# Antibody Fv variants against a bacterial GIY-YIG domain-containing protein

Target, a bacterial GIY-YIG domain-containing protein: MFCRDLFVKTYYVYILASKPNGTLYIGVTSDLIRRVYEHKTGAVPGFTKQYGVHRLVYYEMTSDVHTAIEREKQLKKWNRAWKIDLIERTNLDWRDLSDDLSGSPLSRG

Starting Fv, numbered sequentially along each chain: VH: QVQLQESGPGLVKPSQTLSLTCSFSGFSLTTSDQGVGWIRQPSGKGLEWLAHIEFDGFTAYNPSLKSRLTISKDTSKNQVSLKITSVTAADTAVYFCARLGGKRPTFDSWGQGTLVTVSS VL: DIQMTQSTSSLSASVGDRVTITCRASQSIIGNLNWYQQKPGKAVKLLIYWANKLQSGVPSRFSGSGSGTDYTLTISSLQQEDFATYFCQQTYSSAFTFGQGTKLEIK

Backbone model:
Amino acid sequence: MFCRDLFVKTYYVYILASKPNGTLYIGVTSDLIRRVYEHKTGAVPGFTKQYGVHRLVYYEMTSDVHTAIEREKQLKKWNRAWKIDLIERTNLDWRDLSDDLSGSPLSRG
Amino acid sequence: QVQLQESGPGLVKPSQTLSLTCSFSGFSLTTSDQGVGWIRQPSGKGLEWLAHIEFDGFTAYNPSLKSRLTISKDTSKNQVSLKITSVTAADTAVYFCARLGGKRPTFDSWGQGTLVTVSS
Amino acid sequence: DIQMTQSTSSLSASVGDRVTITCRASQSIIGNLNWYQQKPGKAVKLLIYWANKLQSGVPSRFSGSGSGTDYTLTISSLQQEDFATYFCQQTYSSAFTFGQGTKLEIK
Repeated sequence: MFCRDLFVKTYYVYILASKPNGTLYIGVTSDLIRRVYEHKTGAVPGFTKQYGVHRLVYYEMTSDVHTAIEREKQLKKWNRAWKIDLIERTNLDWRDLSDDLSGSPLSRG
Repeated sequence: QVQLQESGPGLVKPSQTLSLTCSFSGFSLTTSDQGVGWIRQPSGKGLEWLAHIEFDGFTAYNPSLKSRLTISKDTSKNQVSLKITSVTAADTAVYFCARLGGKRPTFDSWGQGTLVTVSS
Repeated sequence: DIQMTQSTSSLSASVGDRVTITCRASQSIIGNLNWYQQKPGKAVKLLIYWANKLQSGVPSRFSGSGSGTDYTLTISSLQQEDFATYFCQQTYSSAFTFGQGTKLEIK
């Protein structure tokens, strides 16, 4: 029993790109590291596998699942220029942010 | 040069439908990723976003007013219209239209506003 | 729906003062925040986008800061033309809600 364990679950709204200024994909997940891995390895059928959309260029977090779902829906409806501006606010070079996630304390044990 | 101008009835009786028109120039909803929004301000009070419509026809509404609001566009006339049904005195305000920017979600150019009074 | 609260409705200050106006969101909006200026008889003017980015043509004495739920607009040395009402606005959700406004008056 973890005395200081938080009962708050984290949800991620994220953006994948095929390349800088490339094809964009918007998703939501409770496990960003696993979900990005699945996209990169082609374990998820569909759009991102078909078009090679695997670079994690943006993500944001919330503890409220309804907020995450509504945010994903809104971002999907945003015009492309707004999505690009959002990405570039924090990631001007369109770096693959999954490289930063590899040091995560999460274990596969 | 971006310009927007509101026109409306000035005076509306309770329970009627308020109709507003935004006429604009210096940008087009047919060839850009811009939009137009409506914002109102009751006398001595703050700004309240009502709705916006984007170049591709996407609409968004203030959830507390959504059942009473309809936004539409006439791209051939460079006009955006807003209707508010079943008005009451609480709908008395200055009504503004503003351009919703193409690069980011900002209201970066505003009309001067038009006063609408709801009175018996 | 995300509520934006500007707890101070009116603020008195003198030319040359440093002024800070605050805005609080009911949930984290991750910097999706704009600031606007309203003067009687003039069109509303965008000042700040993305919480801290200065709109073109806005004097450098204006600045924005904050993250999460808490945001501020600062005027570093108040000028006569800065007496106005200031509004924050969130763009995190599709509702684009505004704060109630803070009126900045001459002392």

All structures and binding outcomes here were computed, and none was measured.

## Step 1: light-chain G31→W

The complex bearing light-chain G31→W was predicted to be far looser than that of the starting design, which remained the incumbent. The glycine, in CDR-L1, had only grazed target R89. With tryptophan, the Fv could not be placed reliably on the target. There may have been no room for an indole ring, or the loop may have needed glycine's backbone freedom.

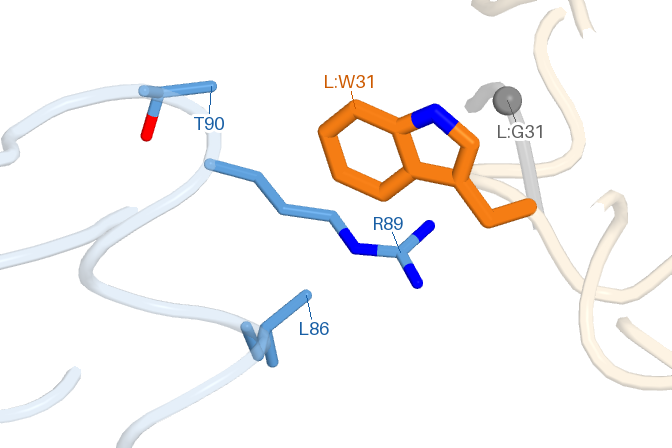
Light-chain G31→W, with the old residue in gray, the new side chain in orange, and target L86, R89 and T90 in blue. Only one of the repeated predictions is pictured each time, with dashes for its possible hydrogen bonds; the text goes by what most predictions agree on, which may be fewer bonds.

## Step 2: light-chain Y92→K

In the light-chain Y92→K variant, modelled binding was much weaker than in the incumbent, and tyrosine stayed. This CDR-L3 residue had hydrogen-bonded to target E60, rested against target T67 and R71, and made a backbone hydrogen bond to R71. The variant gave no dependable binding geometry. Lysine could in principle pair with E60, but losing the ring and bringing a positive charge near R71 probably cost more.

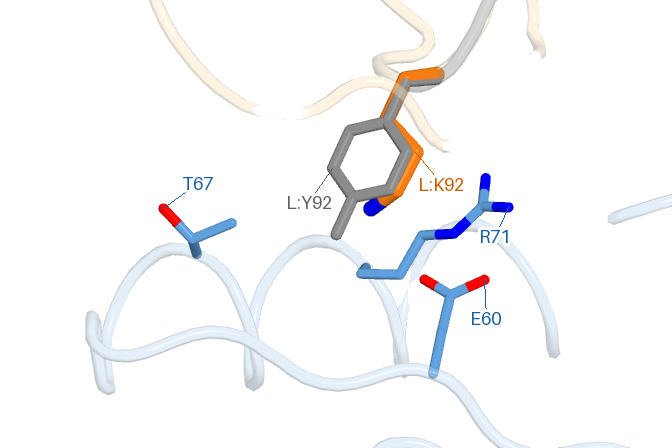
Light-chain Y92→K, overlaid on the earlier design's pose, with target E60, T67 and R71.

## Step 3: heavy-chain R104→E

When heavy-chain R104→E was applied, predicted binding fell sharply, and the replacement was dropped. In CDR-H3, the arginine had lain against target D85 and formed a salt bridge with it. No trustworthy complex emerged with glutamate. Reversing the charge presumably removed the ion pair and set two carboxylates against each other.

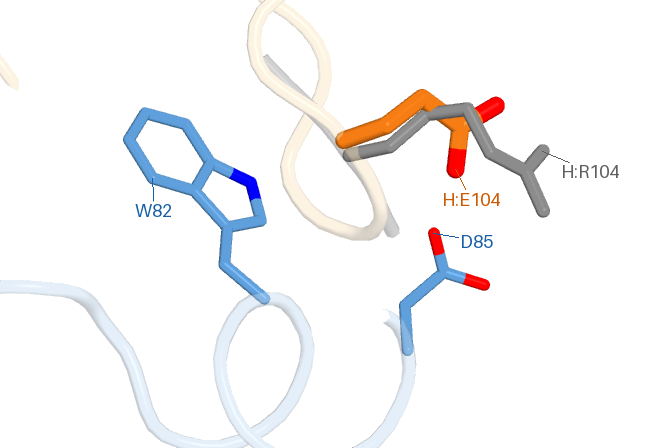
Heavy-chain R104→E, overlaid on the earlier design's pose, with target W82 and D85.

## Step 4: heavy-chain R104→M

I counted heavy-chain R104→M a loser for predicted binding by a wide margin, and kept the incumbent. Methionine is long and flexible like arginine, but cannot form the salt bridge to target D85, and the variant's placement was again uncertain. Since a neutral residue also fared badly, repulsion was probably not the whole explanation for step 3.

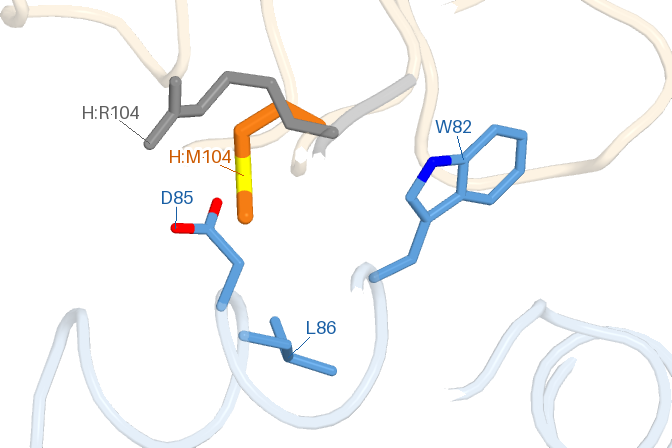
Heavy-chain R104→M, overlaid on the earlier design's pose, with target W82, D85 and L86.

## Step 5: heavy-chain G102→P

With heavy-chain G102→P, the computed complex was tighter, and this variant became the incumbent. The CDR-H3 position kept its backbone hydrogen bond to target W82, although neighbouring heavy-chain G101 lost its own. New contacts appeared across the light chain: N32 hydrogen-bonded to target R71, W50 met target W78, and the T91 backbone bonded to target Q74. Proline restricts backbone motion, so it may have held the loop in a shape that seated both chains better.

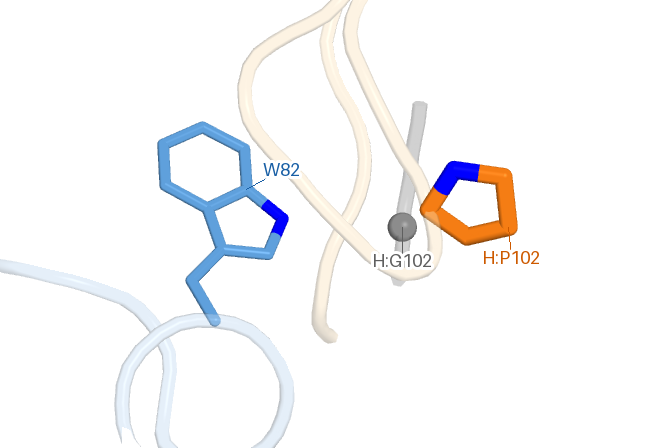
Heavy-chain G102→P beside target W82.

## Step 6: heavy-chain A60→D

The heavy-chain A60→D variant was predicted to bind about as strongly as the incumbent and was not carried forward. The CDR-H2 alanine had made no lasting target contact, and aspartate only brushed target Q74. The backbone hydrogen bonds from light-chain T91 and Y92 to Q74 disappeared, as did the packing of heavy-chain D33 against target N79. The contacts did not explain why these losses cost so little.

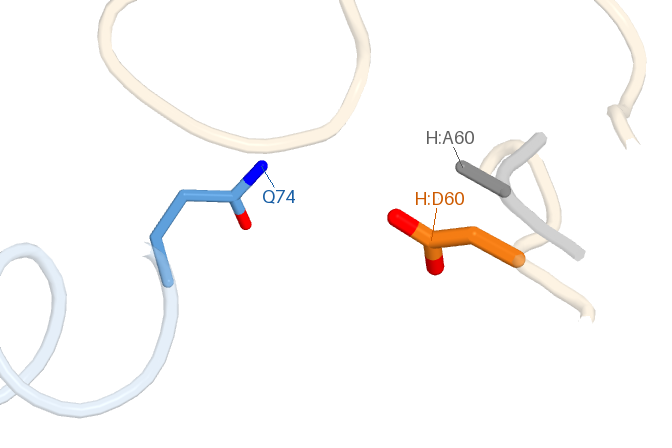
Heavy-chain A60→D beside target Q74.

## Step 7: heavy-chain G101→F

Applying heavy-chain G101→F sent predicted binding far below the incumbent's, so glycine stayed. This CDR-H3 residue had been in only marginal contact with target W82, and the variant had no reliable docked arrangement. An aromatic ring can stack on tryptophan, but here it probably crowded the interface or distorted the turn beside heavy-chain P102.

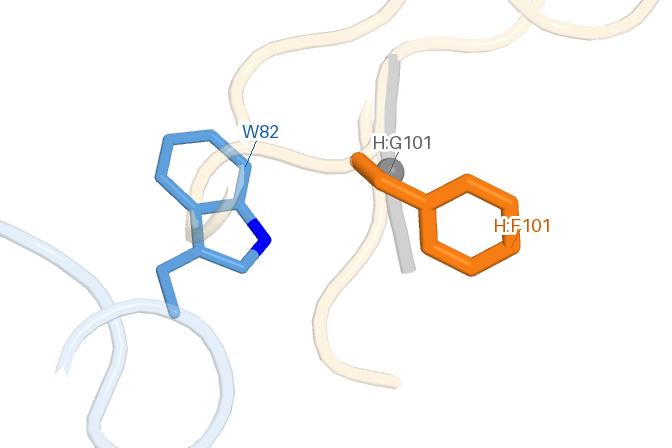
Heavy-chain G101→F, overlaid on the earlier design's pose, with target W82.

## Step 8: heavy-chain R104→T

I marked heavy-chain R104→T as a large loss for modelled binding, and the incumbent stood. Arginine had still supplied its packing and salt bridge at target D85, whereas threonine left the binding mode unresolved. A short, uncharged polar side chain apparently could not stand in for arginine's reach and charge.

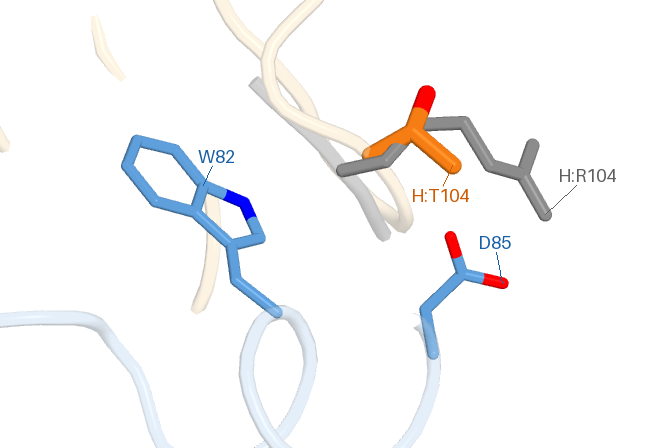
Heavy-chain R104→T with target W82 and D85.

## Step 9: heavy-chain F55→R

The complex bearing heavy-chain F55→R was predicted to be tighter than the incumbent's, and the replacement joined heavy-chain G102→P. The CDR-H2 phenylalanine had only skimmed target N79, and arginine made no persistent target contact, so the contacts did not account for the gain. A charged side chain may simply have suited the rim of the interface better than a hydrophobic ring.

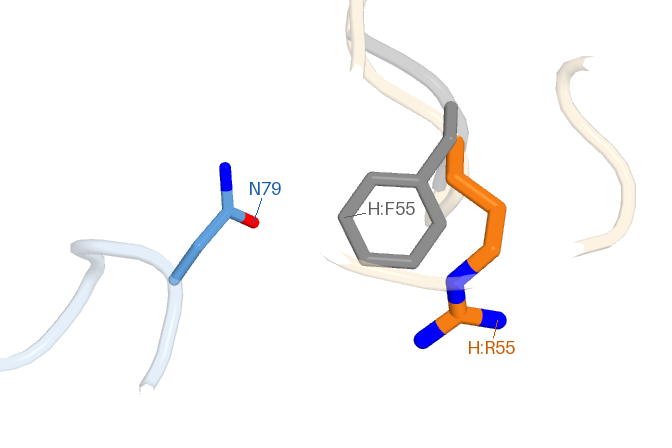
Heavy-chain F55→R with target N79.

## Step 10: heavy-chain A60→D alongside R55

In this heavy-chain A60→D variant, computed binding was weaker than in the new incumbent, and alanine was retained. Neither residue held a steady target contact from this CDR-H2 position. As in step 6, light-chain T91 lost its backbone hydrogen bond to target Q74, suggesting an indirect disturbance of CDR-L3. Why the replacement had been neutral before was unclear from the contacts.

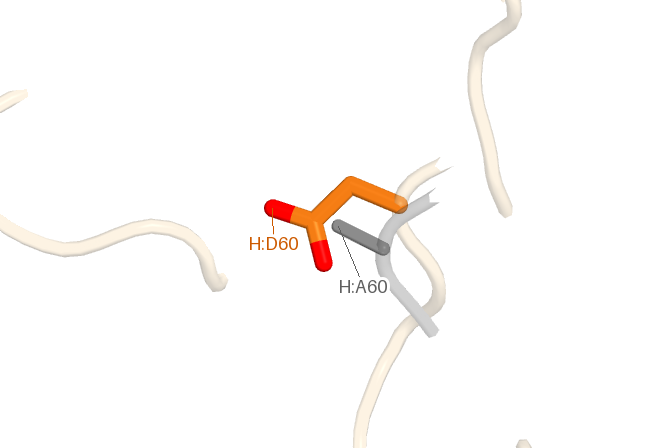
Heavy-chain A60→D, with no target residue near enough to be drawn.

## Step 11: light-chain S93→Q

When light-chain S93→Q was applied, predicted binding stayed roughly flat, leaving the incumbent in place. The CDR-L3 serine had made a backbone hydrogen bond to target Q74. Glutamine instead made glancing contacts with target T67, E70, R71 and Q74, while light-chain T91 and Y92 also lost their backbone bonds to Q74. The wider spread of light contacts may have offset those losses.

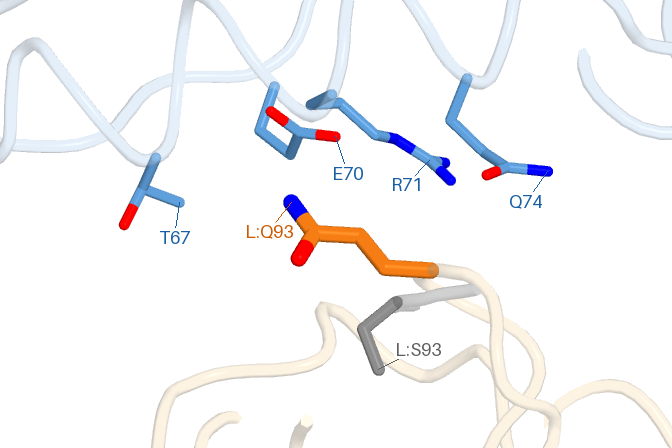
Light-chain S93→Q with target T67, E70, R71 and Q74.

## Step 12: light-chain S93→N

I called light-chain S93→N a loser for predicted binding and kept the incumbent's serine. The backbone hydrogen bond to target Q74 gave way to a faint contact with that residue. Asparagine is shorter than glutamine, and perhaps unsettled the same bond without reaching far enough to compensate.

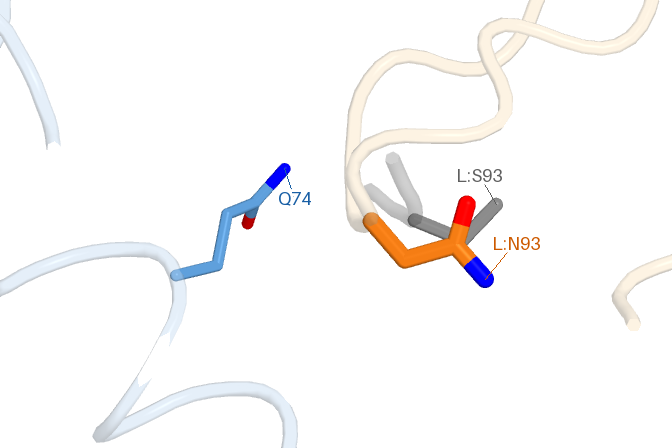
Light-chain S93→N beside target Q74.

## Step 13: heavy-chain P102→L

With heavy-chain P102→L, the modelled complex was far looser than the incumbent's, and proline stayed. Its backbone hydrogen bond to target W82 was lost, and leucine only grazed target A81 and W82. Both glycine and proline had supported that bond, which suggested that this CDR-H3 position depended on backbone shape more than on hydrophobic bulk.

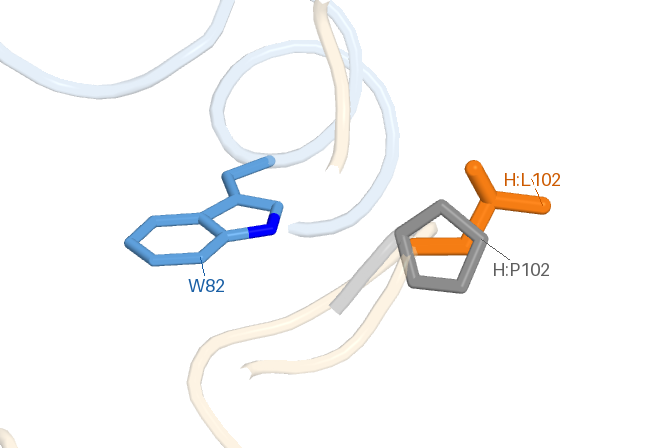
Heavy-chain P102→L beside target W82.

## Step 14: heavy-chain R104→V

The heavy-chain R104→V variant was expected to bind much more weakly than the incumbent and was set aside. Valine could not reproduce the salt bridge to target D85, and no credible pose was obtained. Acidic, long hydrophobic, small polar and small hydrophobic residues had now all fared badly here, pointing to a need for a positive charge on a long side chain.

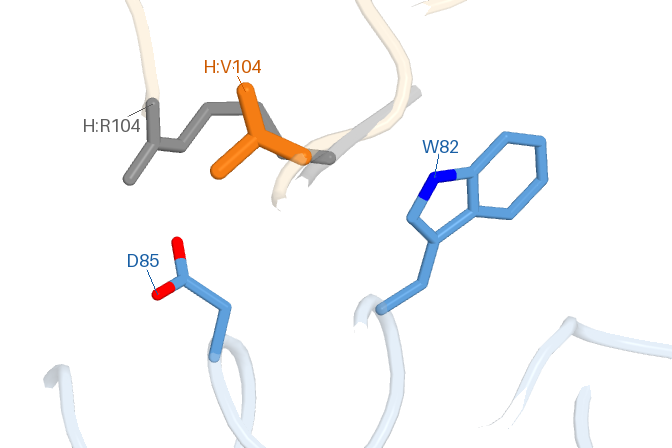
Heavy-chain R104→V with target W82 and D85.

## Step 15: heavy-chain P105→I

Introducing heavy-chain P105→I lowered predicted binding steeply, so the incumbent was unchanged. The CDR-H3 proline had nestled against target W78 and W82, while the isoleucine variant could not be positioned with confidence. Proline's compact ring sits well on aromatic faces and also constrains the loop, and a branched hydrophobic side chain probably did not reproduce that combination.

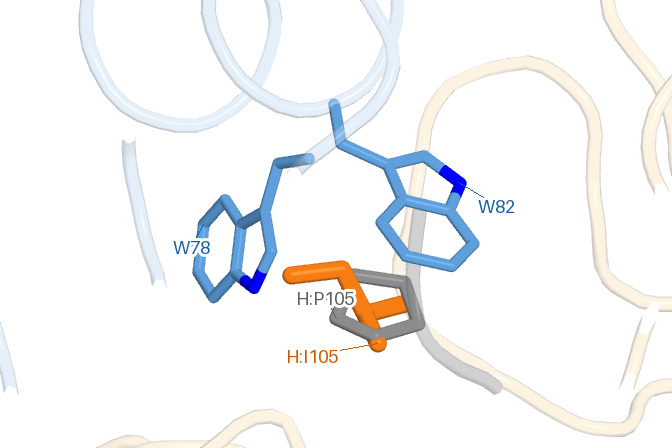
Heavy-chain P105→I with target W78 and W82.

## Step 16: light-chain T91→I

I called light-chain T91→I a winner for predicted binding, and it was added to the incumbent. Threonine and isoleucine made the same backbone hydrogen bond from CDR-L3 to target Q74, so no new contact explained the improvement. Isoleucine keeps threonine's β-branching but is larger and nonpolar, and it may have supported the loop through better packing within the Fv.

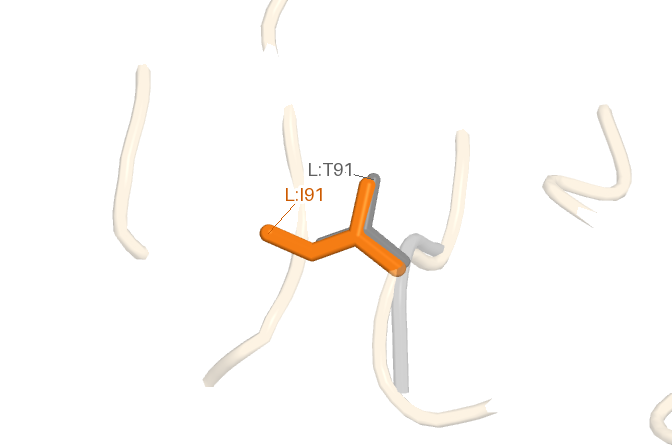
Light-chain T91→I, with no target residue near enough to be drawn.

## Step 17: heavy-chain L100→W

The complex bearing heavy-chain L100→W was computed to be looser than the incumbent's, and leucine was kept. Both side chains leaned on target W82 from CDR-H3, but with tryptophan, light-chain S93 lost its backbone hydrogen bond to target Q74. The larger ring may have nudged the neighbouring light-chain loop out of position.

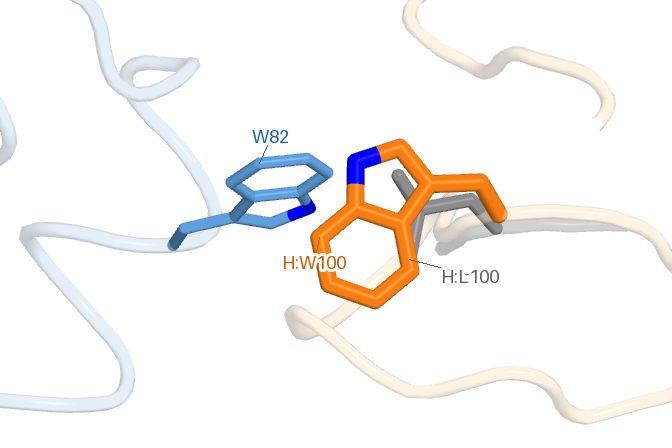
Heavy-chain L100→W beside target W82.

## Heavy-chain G102→P + heavy-chain F55→R + light-chain T91→I

The best design of the series carried these three replacements. It was predicted to bind far better than the start, and its interface was modelled with confidence.

Final Fv: VH: QVQLQESGPGLVKPSQTLSLTCSFSGFSLTTSDQGVGWIRQPSGKGLEWLAHIERDGFTAYNPSLKSRLTISKDTSKNQVSLKITSVTAADTAVYFCARLGPKRPTFDSWGQGTLVTVSS VL: DIQMTQSTSSLSASVGDRVTITCRASQSIIGNLNWYQQKPGKAVKLLIYWANKLQSGVPSRFSGSGSGTDYTLTISSLQQEDFATYFCQQIYSSAFTFGQGTKLEIK

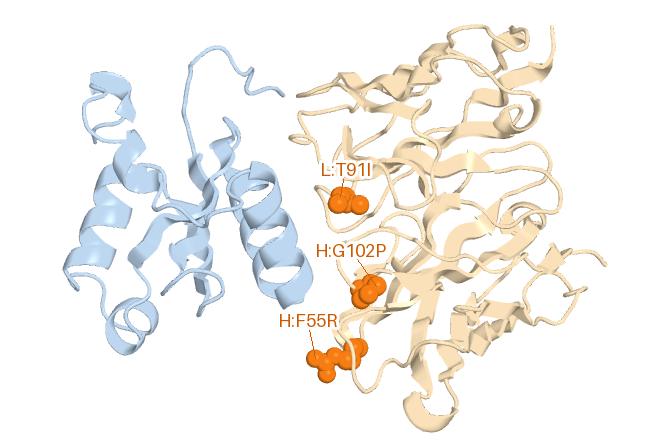
The whole final complex, with the target in pale blue, the binder in pale orange, and the side chains that differ from the start as orange spheres.

## What the predictions favored for this target

Around target W78, W82 and D85, the predictions favored a closely fitted CDR-H3. Heavy-chain R104 supplied the salt bridge to D85 and tolerated none of the replacements tried. Heavy-chain L100 and P105 gave the tryptophans moderately sized nonpolar partners, while glycine at 101 and proline at 102 appeared to set the loop's shape. Bulkier residues at 100, 101, 102 and 105 all lowered predicted binding.

On the light chain, the favored arrangement placed aromatic Y92 against target T67 and R71, with the backbones of I91, Y92 and S93 bonded to target Q74. Isoleucine was preferred to threonine at 91, and serine or glutamine to asparagine at 93. Light-chain W50 lay against target W78, L86 and R89 and hydrogen-bonded to D85. Light-chain Q27, I30 and N32 and heavy-chain D33, F58 and K103 also made contacts, but like W50 they were never varied, so their preferences remained untested.

Positions with little direct contact mattered too, with arginine favored over phenylalanine at heavy-chain 55. The predictions argued against tryptophan at light-chain 31, lysine at light-chain 92 and, less consistently, aspartate at heavy-chain 60. Most persistently, they argued against crowding CDR-H3 or removing the positive charge that faced target D85.